# Shaping an antibody interface on riboflavin kinase

An arginine flanked by nearby lysines marks this site on riboflavin kinase from Devosia riboflavina, beside a helix bearing leucines and acidic side chains. The binder is an antibody Fv. All structures and binding outcomes here are computed predictions, not assay results.

Target: MGIRLSGCVIHGDKRGRKLGFPTANLSIAPGVELPPDGVYSCIVWLPGQTTHHGATASVGNNPTFDDVKERRVEIYIHDFDGTLYGHELNICLLTRLRDMRRFSGLDDLTGQTERDVAQSRAMLAHHALTGLLP

Starting Fv: VH: QVQLVQSGAEVKKPGASVKVSCKASGYTFTDYYMNWMRQAPGQGLEWMGWINPDSGGTTYADKFQGRVTFTLDTSISTAYMELSRLRSDDTAVYYCARDYDYEGYFDYWGQGTLVTVSS VL: DVVMTQSPLSLPVTLGQPASISCRSSQSLLHRSGKTYLHWYLQKPGQSPQLLIYLGSNRASGVPDRFSGSGSGTDFTLKISRVEAEDVGVYYCMQALQWPYTFGQGTKLEIK

Computed backbone of the complex, before any changes:
């Protein structure tokens, strides 16, 4: 079922909060193969929990910032408003919703994000995901 | 205290490239987008784009697309702007400025870097 | 691109008098969140710009309360209740709703 990944939240998720979509950035270990770039419906397990949350993830090729290449996944956890910095998350990428694209401004970005989240929620509601474990 | 310190003035010939640095201190570098603006002598301000130091993602104003590149060195909390194929109308003071949350309000600016393009 | 139009472009003021600067956008700056993405900056002679007002009406940290911003939609005003010598410089409005961000032409405030 989907593509399983784990990573540490390397940045706070407060940036998108004022726009209604706080995200966490996950550092993915070198050598782990990521799926094609795009926006995904996914599920996530918080540290120490066996129940999952619905989420919407953005997978992209990010440039390295240091001598070591880092890959990052941005994730918006549905109905969650907490701090995850420094925690490890387990996620499962399920359905690819769309390609990455450019935006013309905040209205365009916000509108697309709302549609992505709505599509993610709808996909998760149609699948029997109850009882899935990390 | 937050500071953005830019590299010194540059004189370039048409067709050359310039790379301006912006070194940040006094805050967590990866928490803030870095924006670049320019101001031609006696003129107003023009936004060139931003880089997200967390993801490395960039947005360039269409006018500069294909000529400008934003890069980072997070190990020294420094952002770079490189503008290529310089023309005389690229003569300007170039500014970096930070932005917390996509809202486009720049609470701290670098001191500016004069780039002069002349034959 | 969103066009930002300031008036007046030159504003000579006597010390202690009020001043008012107008800014109009070619399209609404109201975001669906209810926020208005209009900011004001001051560039004092020989200095970098500094933030005065963000999101239409909020004063940035350290900005005196004689500065106020108002307006919504496409029509915005920066007011200075009593001009002081340190207020000299060029005032810019900027929209941050659409990309590219765009500035007004600037209003040069001078003491006469």
């Amino acid at each position: 079922m989907g593509i399983r990944l784990s990573g540490c939240v390397i940045h706070g998720d407060k940036r998108g909060r004022k726009l209604g979509f706080p995200t966490a950035n996950l550092s993915i270990a070198p050598g782990v193969e990521l799926p094609p770039d795009g926006v995904y419906s996914c599920i996530v397990w918080l540290p120490g929990q066996t129940t999952h949350h619905g989420a919407t993830a953005s997978v992209g090729n990010n440039p390295t910032f240091d001598d070591v290449k880092e890959r990052r996944v941005e994730i918006y956890i549905h109905d969650f408003d907490g701090t995850l910095y420094g925690h490890e998350l387990n996620i499962c990428l399920l359905t690819r919703l769309r390609d990455m694209r450019r935006f013309s401004g905040l209205d365009d970005l916000t509108g697309q994000t709302e549609r992505d989240v709505a599509q993610s929620r709808a996909m998760l509601a149609h699948h029997a995901l109850t009882g899935l474990l990390p | 205290q937050v500071q953005l310190v830019q590299s010194g003035a540059e004189v370039k010939k048409p067709g050359a490239s310039v790379k301006v640095s912006c070194k940040a201190s006094g805050y967590t570098f990866t928490d803030y987008y870095m924006n670049w603006m320019r101001q031609a002598p006696g003129q107003g301000l023009e936004w060139m784009g931003w880089i997200n130091p967390d993801s490395g993602g960039t947005t360039y104003a269409d006018k500069f697309q294909g000529r400008v590149t934003f890069t980072l060195d997070t190990s020294i909390s420094t952002a770079y702007m490189e503008l290529s194929r310089l023309r005389s109308d690229d003569t300007a003071v170039y500014y970096c400025a930070r932005d917390y949350d996509y809202e486009g309000y720049f609470d701290y600016w670098g001191q500016g870097t004069l780039v002069t393009v002349s034959s | 691109d969103v066009v930002m139009t300031q008036s007046p472009l030159s504003l000579p003021v006597t010390l202690g008098q009020p001043a008012s600067i107008s800014c109009r956008s070619s399209q609404s700056l109201l975001h669906r969140s209810g926020k208005t993405y209009l900011h004001w900056y001051l560039q004092k002679p020989g200095q970098s710009p500094q933030l005065l007002i963000y999101l239409g009406s909020n004063r940035a940290s350290g900005v005196p309360d004689r500065f106020s911003g108002s307006g919504s939609g496409t029509d915005f005003t920066l007011k200075i209740s009593r001009v002081e010598a340190e207020d000299v410089g060029v005032y810019y409005c900027m929209q941050a709703l659409q990309w590219p961000y765009t500035f007004g032409q600037g209003t040069k405030l001078e003491i006469k």

Numbering is sequential along each chain. Binder residues are marked VH or VL, and unmarked residues are the target's. Initially, VH meets that arginine, Arg15, along with Lys18, while VL covers the helix around Leu106. Each variant is compared with the parent sequence, the best design so far.

## VH D99E/Y100G/Y102W

Could you tell me whether VH D99E/Y100G/Y102W improves affinity? No, predicted affinity is steady, so the parent sequence stays. VH Glu99 gains a salt bridge to Arg15. In a shifted pose, VH Trp102 lies against Lys14 and Arg15, whereas the tyrosine met Leu19, Leu106 and Leu109. Gains and losses may cancel.

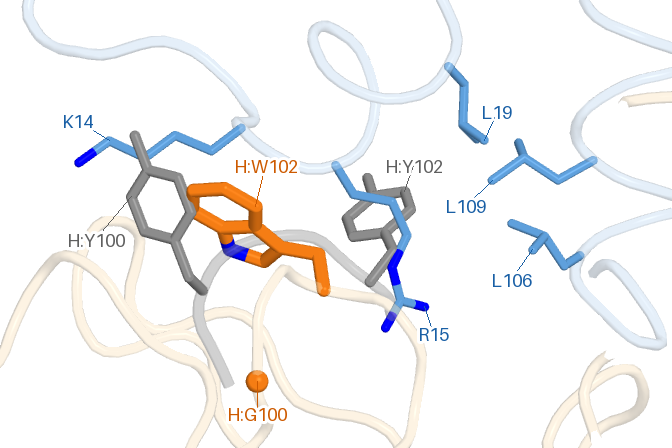
VH Y100G/Y102W with Lys14, Arg15 and Leu106; old side chains are gray, new ones orange and target residues blue. The close-ups each come from a single predicted structure, whose polar contacts are dashed; the discussion ignores those that don't recur across predictions.

## VL S33Y

I'm planning to introduce VL S33Y; what happens to binding? Predicted binding increases, and the substitution is kept. The CDR-L1 serine made no lasting contact. As the pose shifts, tyrosine rests against Leu19, Thr110 and Glu114 and hydrogen-bonds to Glu114. A ring with a polar tip probably suits this mixed surface.

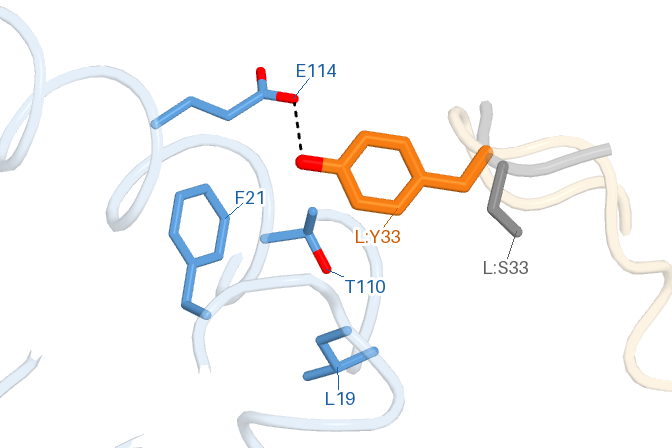
VL S33Y with Leu19, Phe21, Thr110 and Glu114.

## VH W50L/S55Y/Y100E

What does VH W50L/S55Y/Y100E do to affinity? It leaves computed affinity alone and is dropped. VH Leu50 keeps the tryptophan's contact with Phe65, VH Tyr55 spreads over Asn62, Phe65 and Arg72, and VH Glu100 pairs with Lys18. However, VH Asp101 loses its own Lys18 bridge, so one acid may simply replace another.

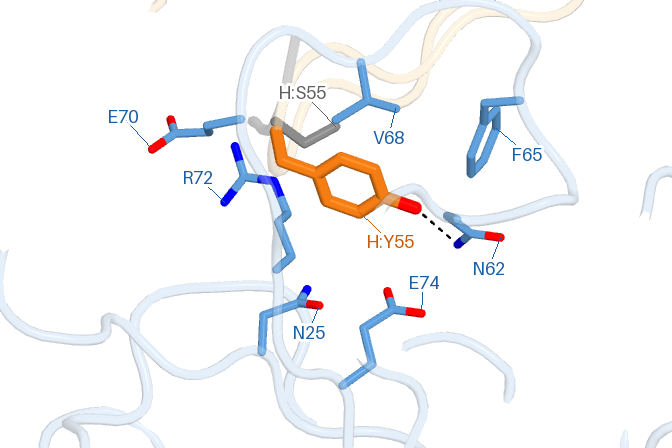
VH S55Y with Asn62, Phe65 and Arg72.

## VH D99E/Y100G/G104D

Does VH D99E/Y100G/G104D compromise recognition? No, modelled recognition is unaffected, and the parent sequence stands. VH Glu99 and VH Asp104, at previously idle positions, pair with Arg15 and Lys18 respectively. The pose moves and VH Asp101 again loses Lys18, perhaps offsetting the gain.

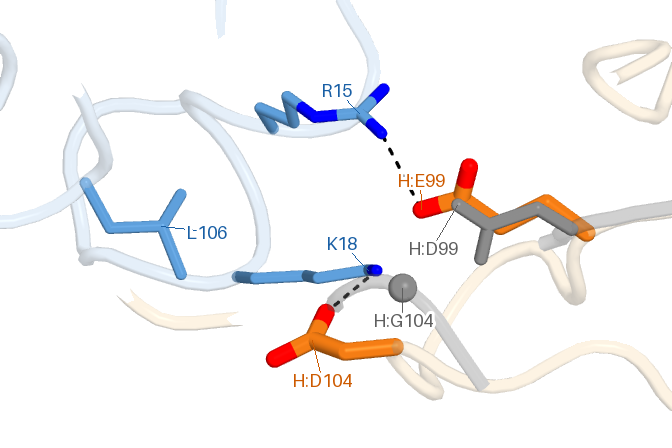
VH D99E/G104D with Arg15, Lys18 and Leu106.

## VH D99E/Y100G and VL K35E

Would ordering VH D99E/Y100G with VL K35E give me a better binder? No, an equivalent one is predicted, so it is set aside. The Arg15 bridge forms, but VH Tyr33 loses its hydrogen bond to Asp13 as the pose shifts. Neither lysine nor glutamate at VL 35 engages the target.

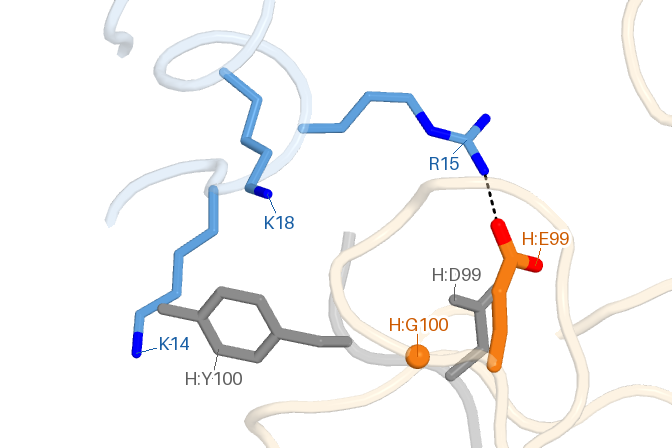
VH D99E/Y100G with Lys14, Arg15 and Lys18.

## VH D99E/Y100G and VL A96H

Briefly: VH D99E/Y100G with VL A96H, and binding? The combination impairs predicted binding and is discarded. VL His96 reaches Leu106, which alanine did not, and VH Glu99 bridges to Arg15. Yet the pose shifts and VL Arg32 loses its Asp107 salt bridge, possibly because histidine crowds the helix.

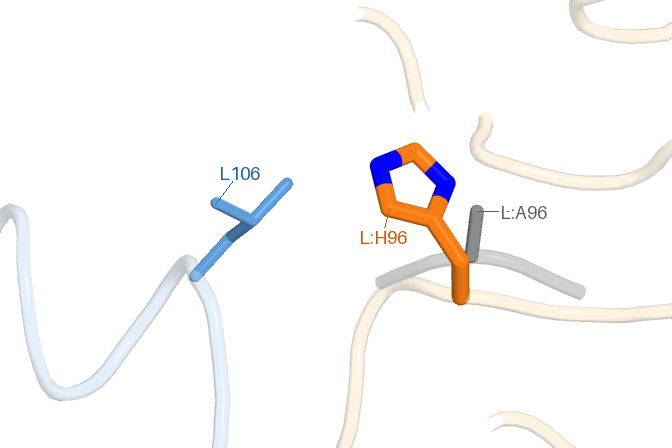
VL A96H with Leu106.

## VH N52Y/D99E/Y100G

Could you tell me whether VH N52Y/D99E/Y100G improves affinity? Yes, predicted affinity improves, and all three carry forward. VH Glu99, one carbon longer than aspartate, reaches Arg15, this time without a change of pose. VH Tyr52 grazes Lys14 where asparagine grazed Asp13, and VH Gly100 gives up a faint Lys14 contact. The bridge plausibly helps, but its contribution is not isolated.

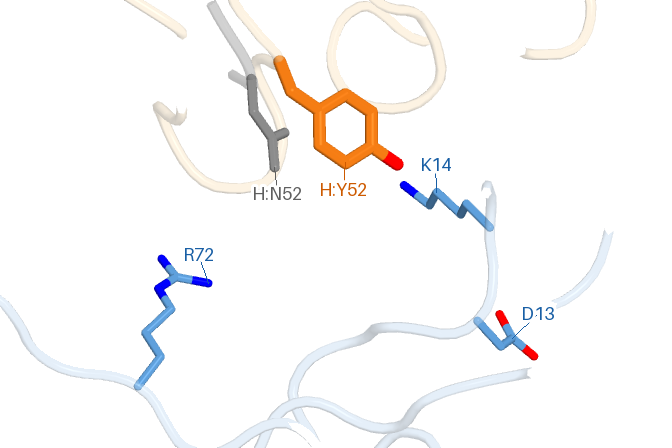
VH N52Y with Asp13, Lys14 and Arg72.

## VH S55D/G56S

If I introduce VH S55D/G56S, what happens to binding? Computed binding stays put, as does the parent sequence. VH Asp55 turns fleeting contacts with Asn62 and Arg72 into backbone hydrogen bonds, but sits near Glu74, where repulsion may cancel the benefit. VH Ser56 only brushes Asn62.

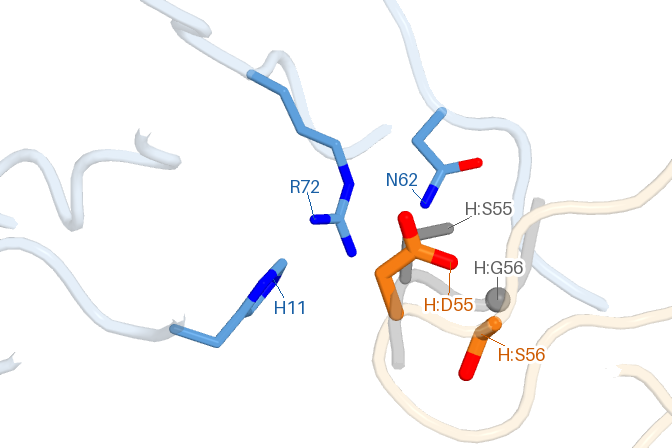
VH S55D/G56S with His11, Asn62 and Arg72.

## VH Y52N/S55E and VL A96T/Q98Y

What does VH Y52N/S55E with VL A96T/Q98Y do to affinity? It raises predicted affinity and becomes the parent sequence. VH Glu55 lies against His11 and forms a salt bridge with Arg72, which serine hardly reached. VL Tyr98 settles on Ser104, which glutamine only skimmed. Either could contribute, while VH Asn52 and VL Thr96 make no stable contact.

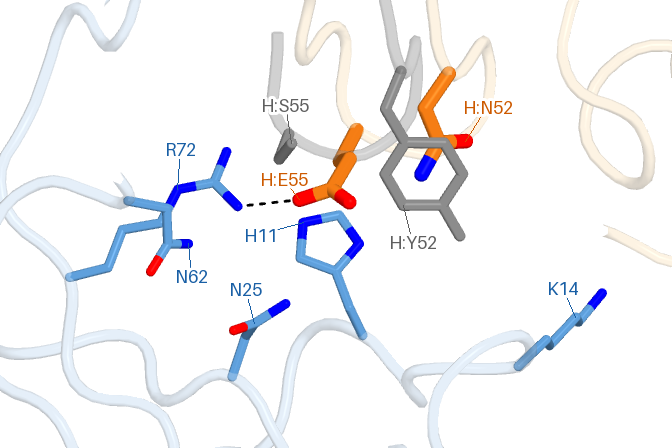
VH Y52N/S55E with His11, Lys14 and Arg72.

## VL G34D/T96A

Does VL G34D/T96A compromise recognition? Yes, modelled recognition suffers, and the variant is dropped. Neither position engages the target before or after, so direct contacts offer no explanation. Elsewhere, VL Arg32 loses a hydrogen bond to the Asp107 backbone, and VL Trp99 its packing against Ser104.

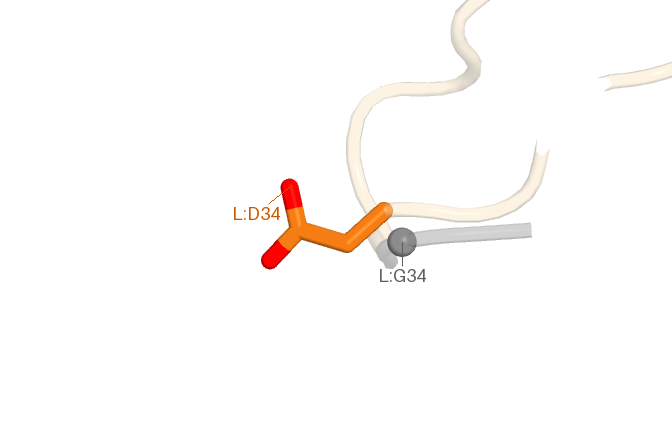
VL G34D, with no target residue close enough to draw.

## VH Q65E/G104L and VL T96A

Would ordering VH Q65E/G104L with VL T96A give me a better binder? No, an equivalent one is expected, and nothing is kept. VH Leu104 adds hydrophobic contact with Leu106, perhaps offset by losing the bridge from VH Glu55 to Arg72. The other two positions stay clear of the target.

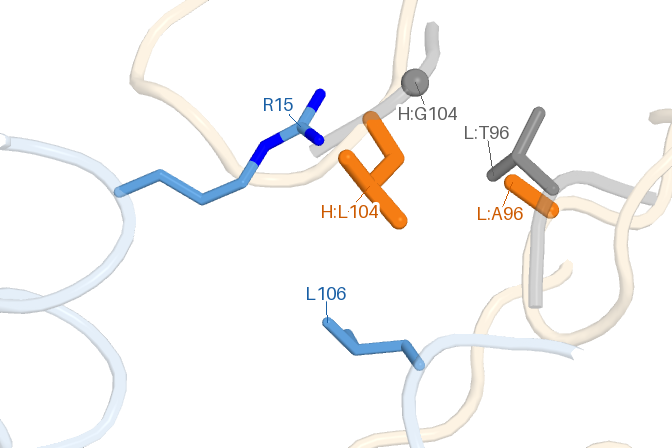
VH G104L and VL T96A with Arg15 and Leu106.

## VH D54Q and VL H31F

Briefly: VH D54Q with VL H31F, and binding? The pair impairs predicted binding and is rejected. VL Phe31 still meets Leu106 and Asp107 but cannot make histidine's hydrogen bond to Thr110. VH Gln54 gains a backbone hydrogen bond with Arg72 while VH Glu55 loses its salt bridge there. Either substitution could be responsible.

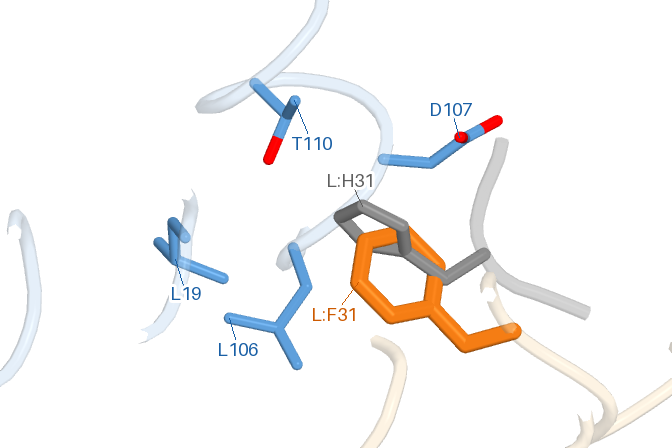
VL H31F with Leu106, Asp107 and Thr110.

## VH G56S/G104Q and VL T96A

Could you tell me whether VH G56S/G104Q with VL T96A improves affinity? Yes, predicted affinity improves slightly, and all three are kept. VH Gln104 lies against Arg15, where glycine offered no side chain, which may explain the small gain. VH Ser56 brushes Asn62 and Arg72, and VL 96 remains out of contact.

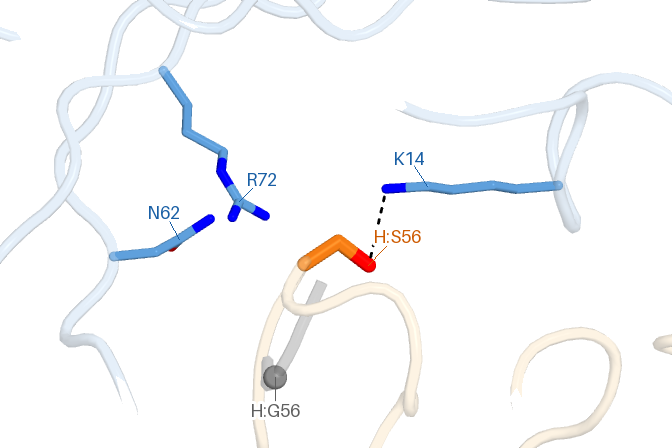
VH G56S with Lys14, Asn62 and Arg72, the old binder overlaid on the new pose.

## VH T30D/T59Y/Q104G

I'm planning VH T30D/T59Y/Q104G; what happens to binding? Computed binding decreases, so the parent sequence stays. VH Tyr59 gains packing and a hydrogen bond with Arg102, and VH Asp30 grazes His11. However, Arg15 loses packing from both VH 104 and VH Tyr33, which may matter more.

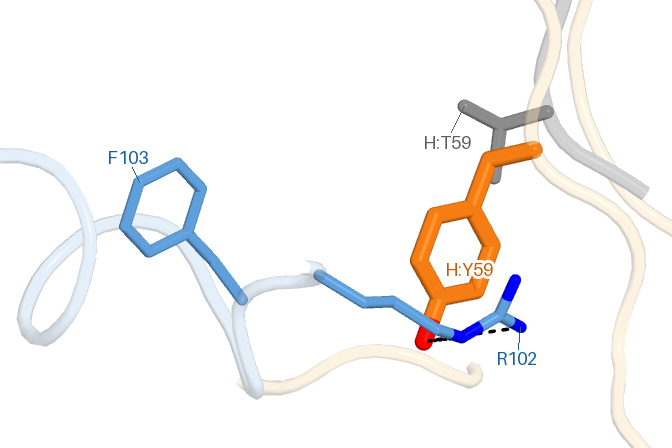
VH T59Y with Arg102 and Phe103.

## VH D54R/E55Q

What does VH D54R/E55Q do to affinity? It leaves predicted affinity alone and is not adopted. Salt bridges to Lys14 and Arg72 disappear, but VH Arg54 hydrogen-bonds to His11, and VH Gln55 to Asn62 and Glu74. This polar edge seems to accept hydrogen bonds in place of charge pairs.

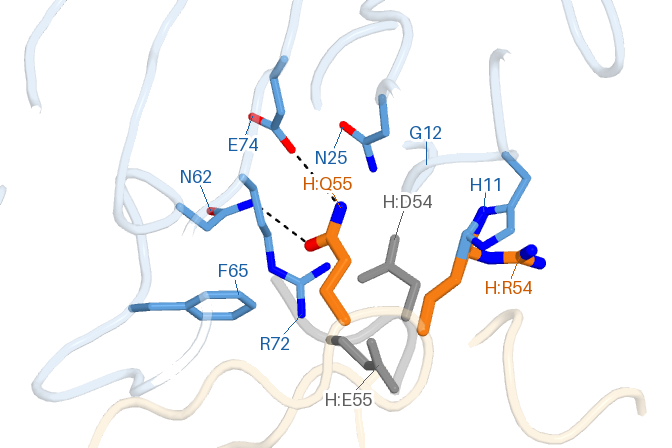
VH D54R/E55Q with His11, Asn62, Arg72 and Glu74.

## VH S56G/T59Y/Q104G

Does VH S56G/T59Y/Q104G compromise recognition? Yes, modelled recognition is compromised, and the variant is discarded. VH Tyr59 again meets Arg102, while the glycines give up Arg15 packing and faint contacts with Asn62 and Arg72. Both variants containing VH T59Y/Q104G fare worse, so the added tyrosine and the missing glutamine cannot be judged separately.

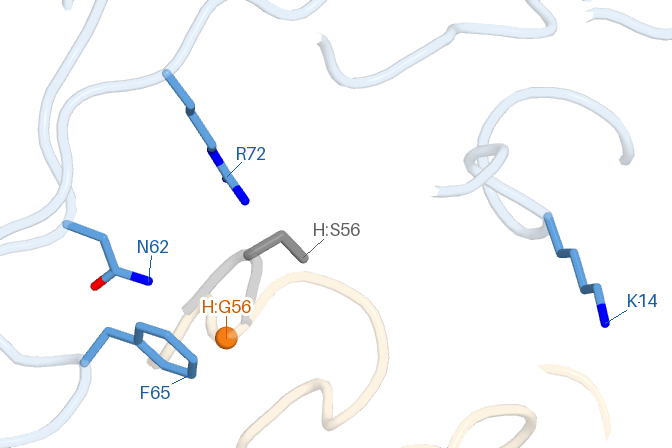
VH S56G with Lys14, Asn62 and Arg72.

## VL R32D

Would ordering VL R32D give me a better binder? No, a far worse one is predicted, and it is rejected. VL Arg32 rested on Thr110 and bridged to both Asp107 and Glu114. With aspartate, no reliable pose emerges, probably because attraction to these acids turns into repulsion.

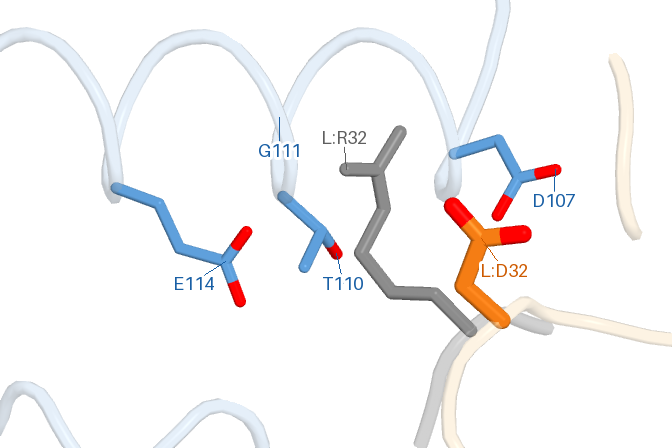
VL R32D with Asp107, Thr110 and Glu114.

## What this target wants

The best design carries VH S55E/G56S/D99E/Y100G/G104Q and VL S33Y/Q98Y. Its predicted binding is far better than the starting Fv's, and its interface is modelled with confidence.

Final Fv: VH: QVQLVQSGAEVKKPGASVKVSCKASGYTFTDYYMNWMRQAPGQGLEWMGWINPDESGTTYADKFQGRVTFTLDTSISTAYMELSRLRSDDTAVYYCAREGDYEQYFDYWGQGTLVTVSS VL: DVVMTQSPLSLPVTLGQPASISCRSSQSLLHRYGKTYLHWYLQKPGQSPQLLIYLGSNRASGVPDRFSGSGSGTDFTLKISRVEAEDVGVYYCMQALYWPYTFGQGTKLEIK

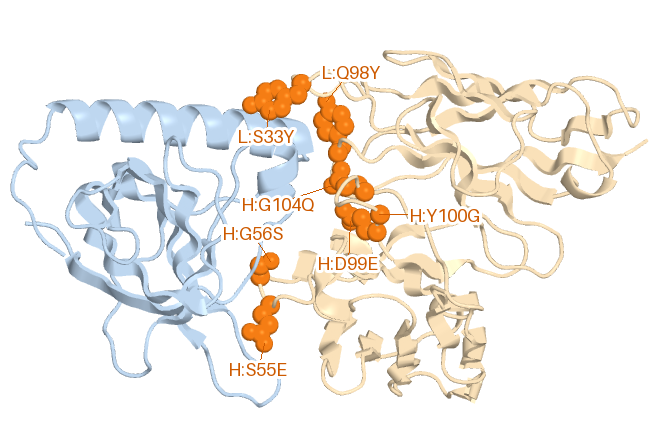
The final complex, with the target pale blue, the binder pale orange and changed side chains as orange spheres.

Along the helix, the predictions favor a positive side chain at VL 32 for Asp107 and Glu114, and tyrosine at VL 33 for Leu19, Thr110 and Glu114. Single substitutions support both. Less directly, they favor a hydrogen-bonding ring at VL 31. VL Tyr37 and VL Trp99 cover Leu106, with backbone hydrogen bonds from VL Leu97 and VL Trp99 alongside, though these positions are never varied.

Around Arg15, the favored arrangement is glutamate at VH 99, accompanied by glycine at VH 100, with packing from VH Tyr33, VH Trp50, VH Tyr102 and VH Gln104. Near Lys14 and Arg72, acids at VH 54 and VH 55 fit, although an arginine and glutamine pair does about as well.

Above all, the predictions argue against an acid at VL 32. They also disfavor the combinations containing VL H31F, VL G34D, VL A96H or VH T59Y/Q104G. A new contact often displaces an existing one, so each gain needs checking against the whole interface.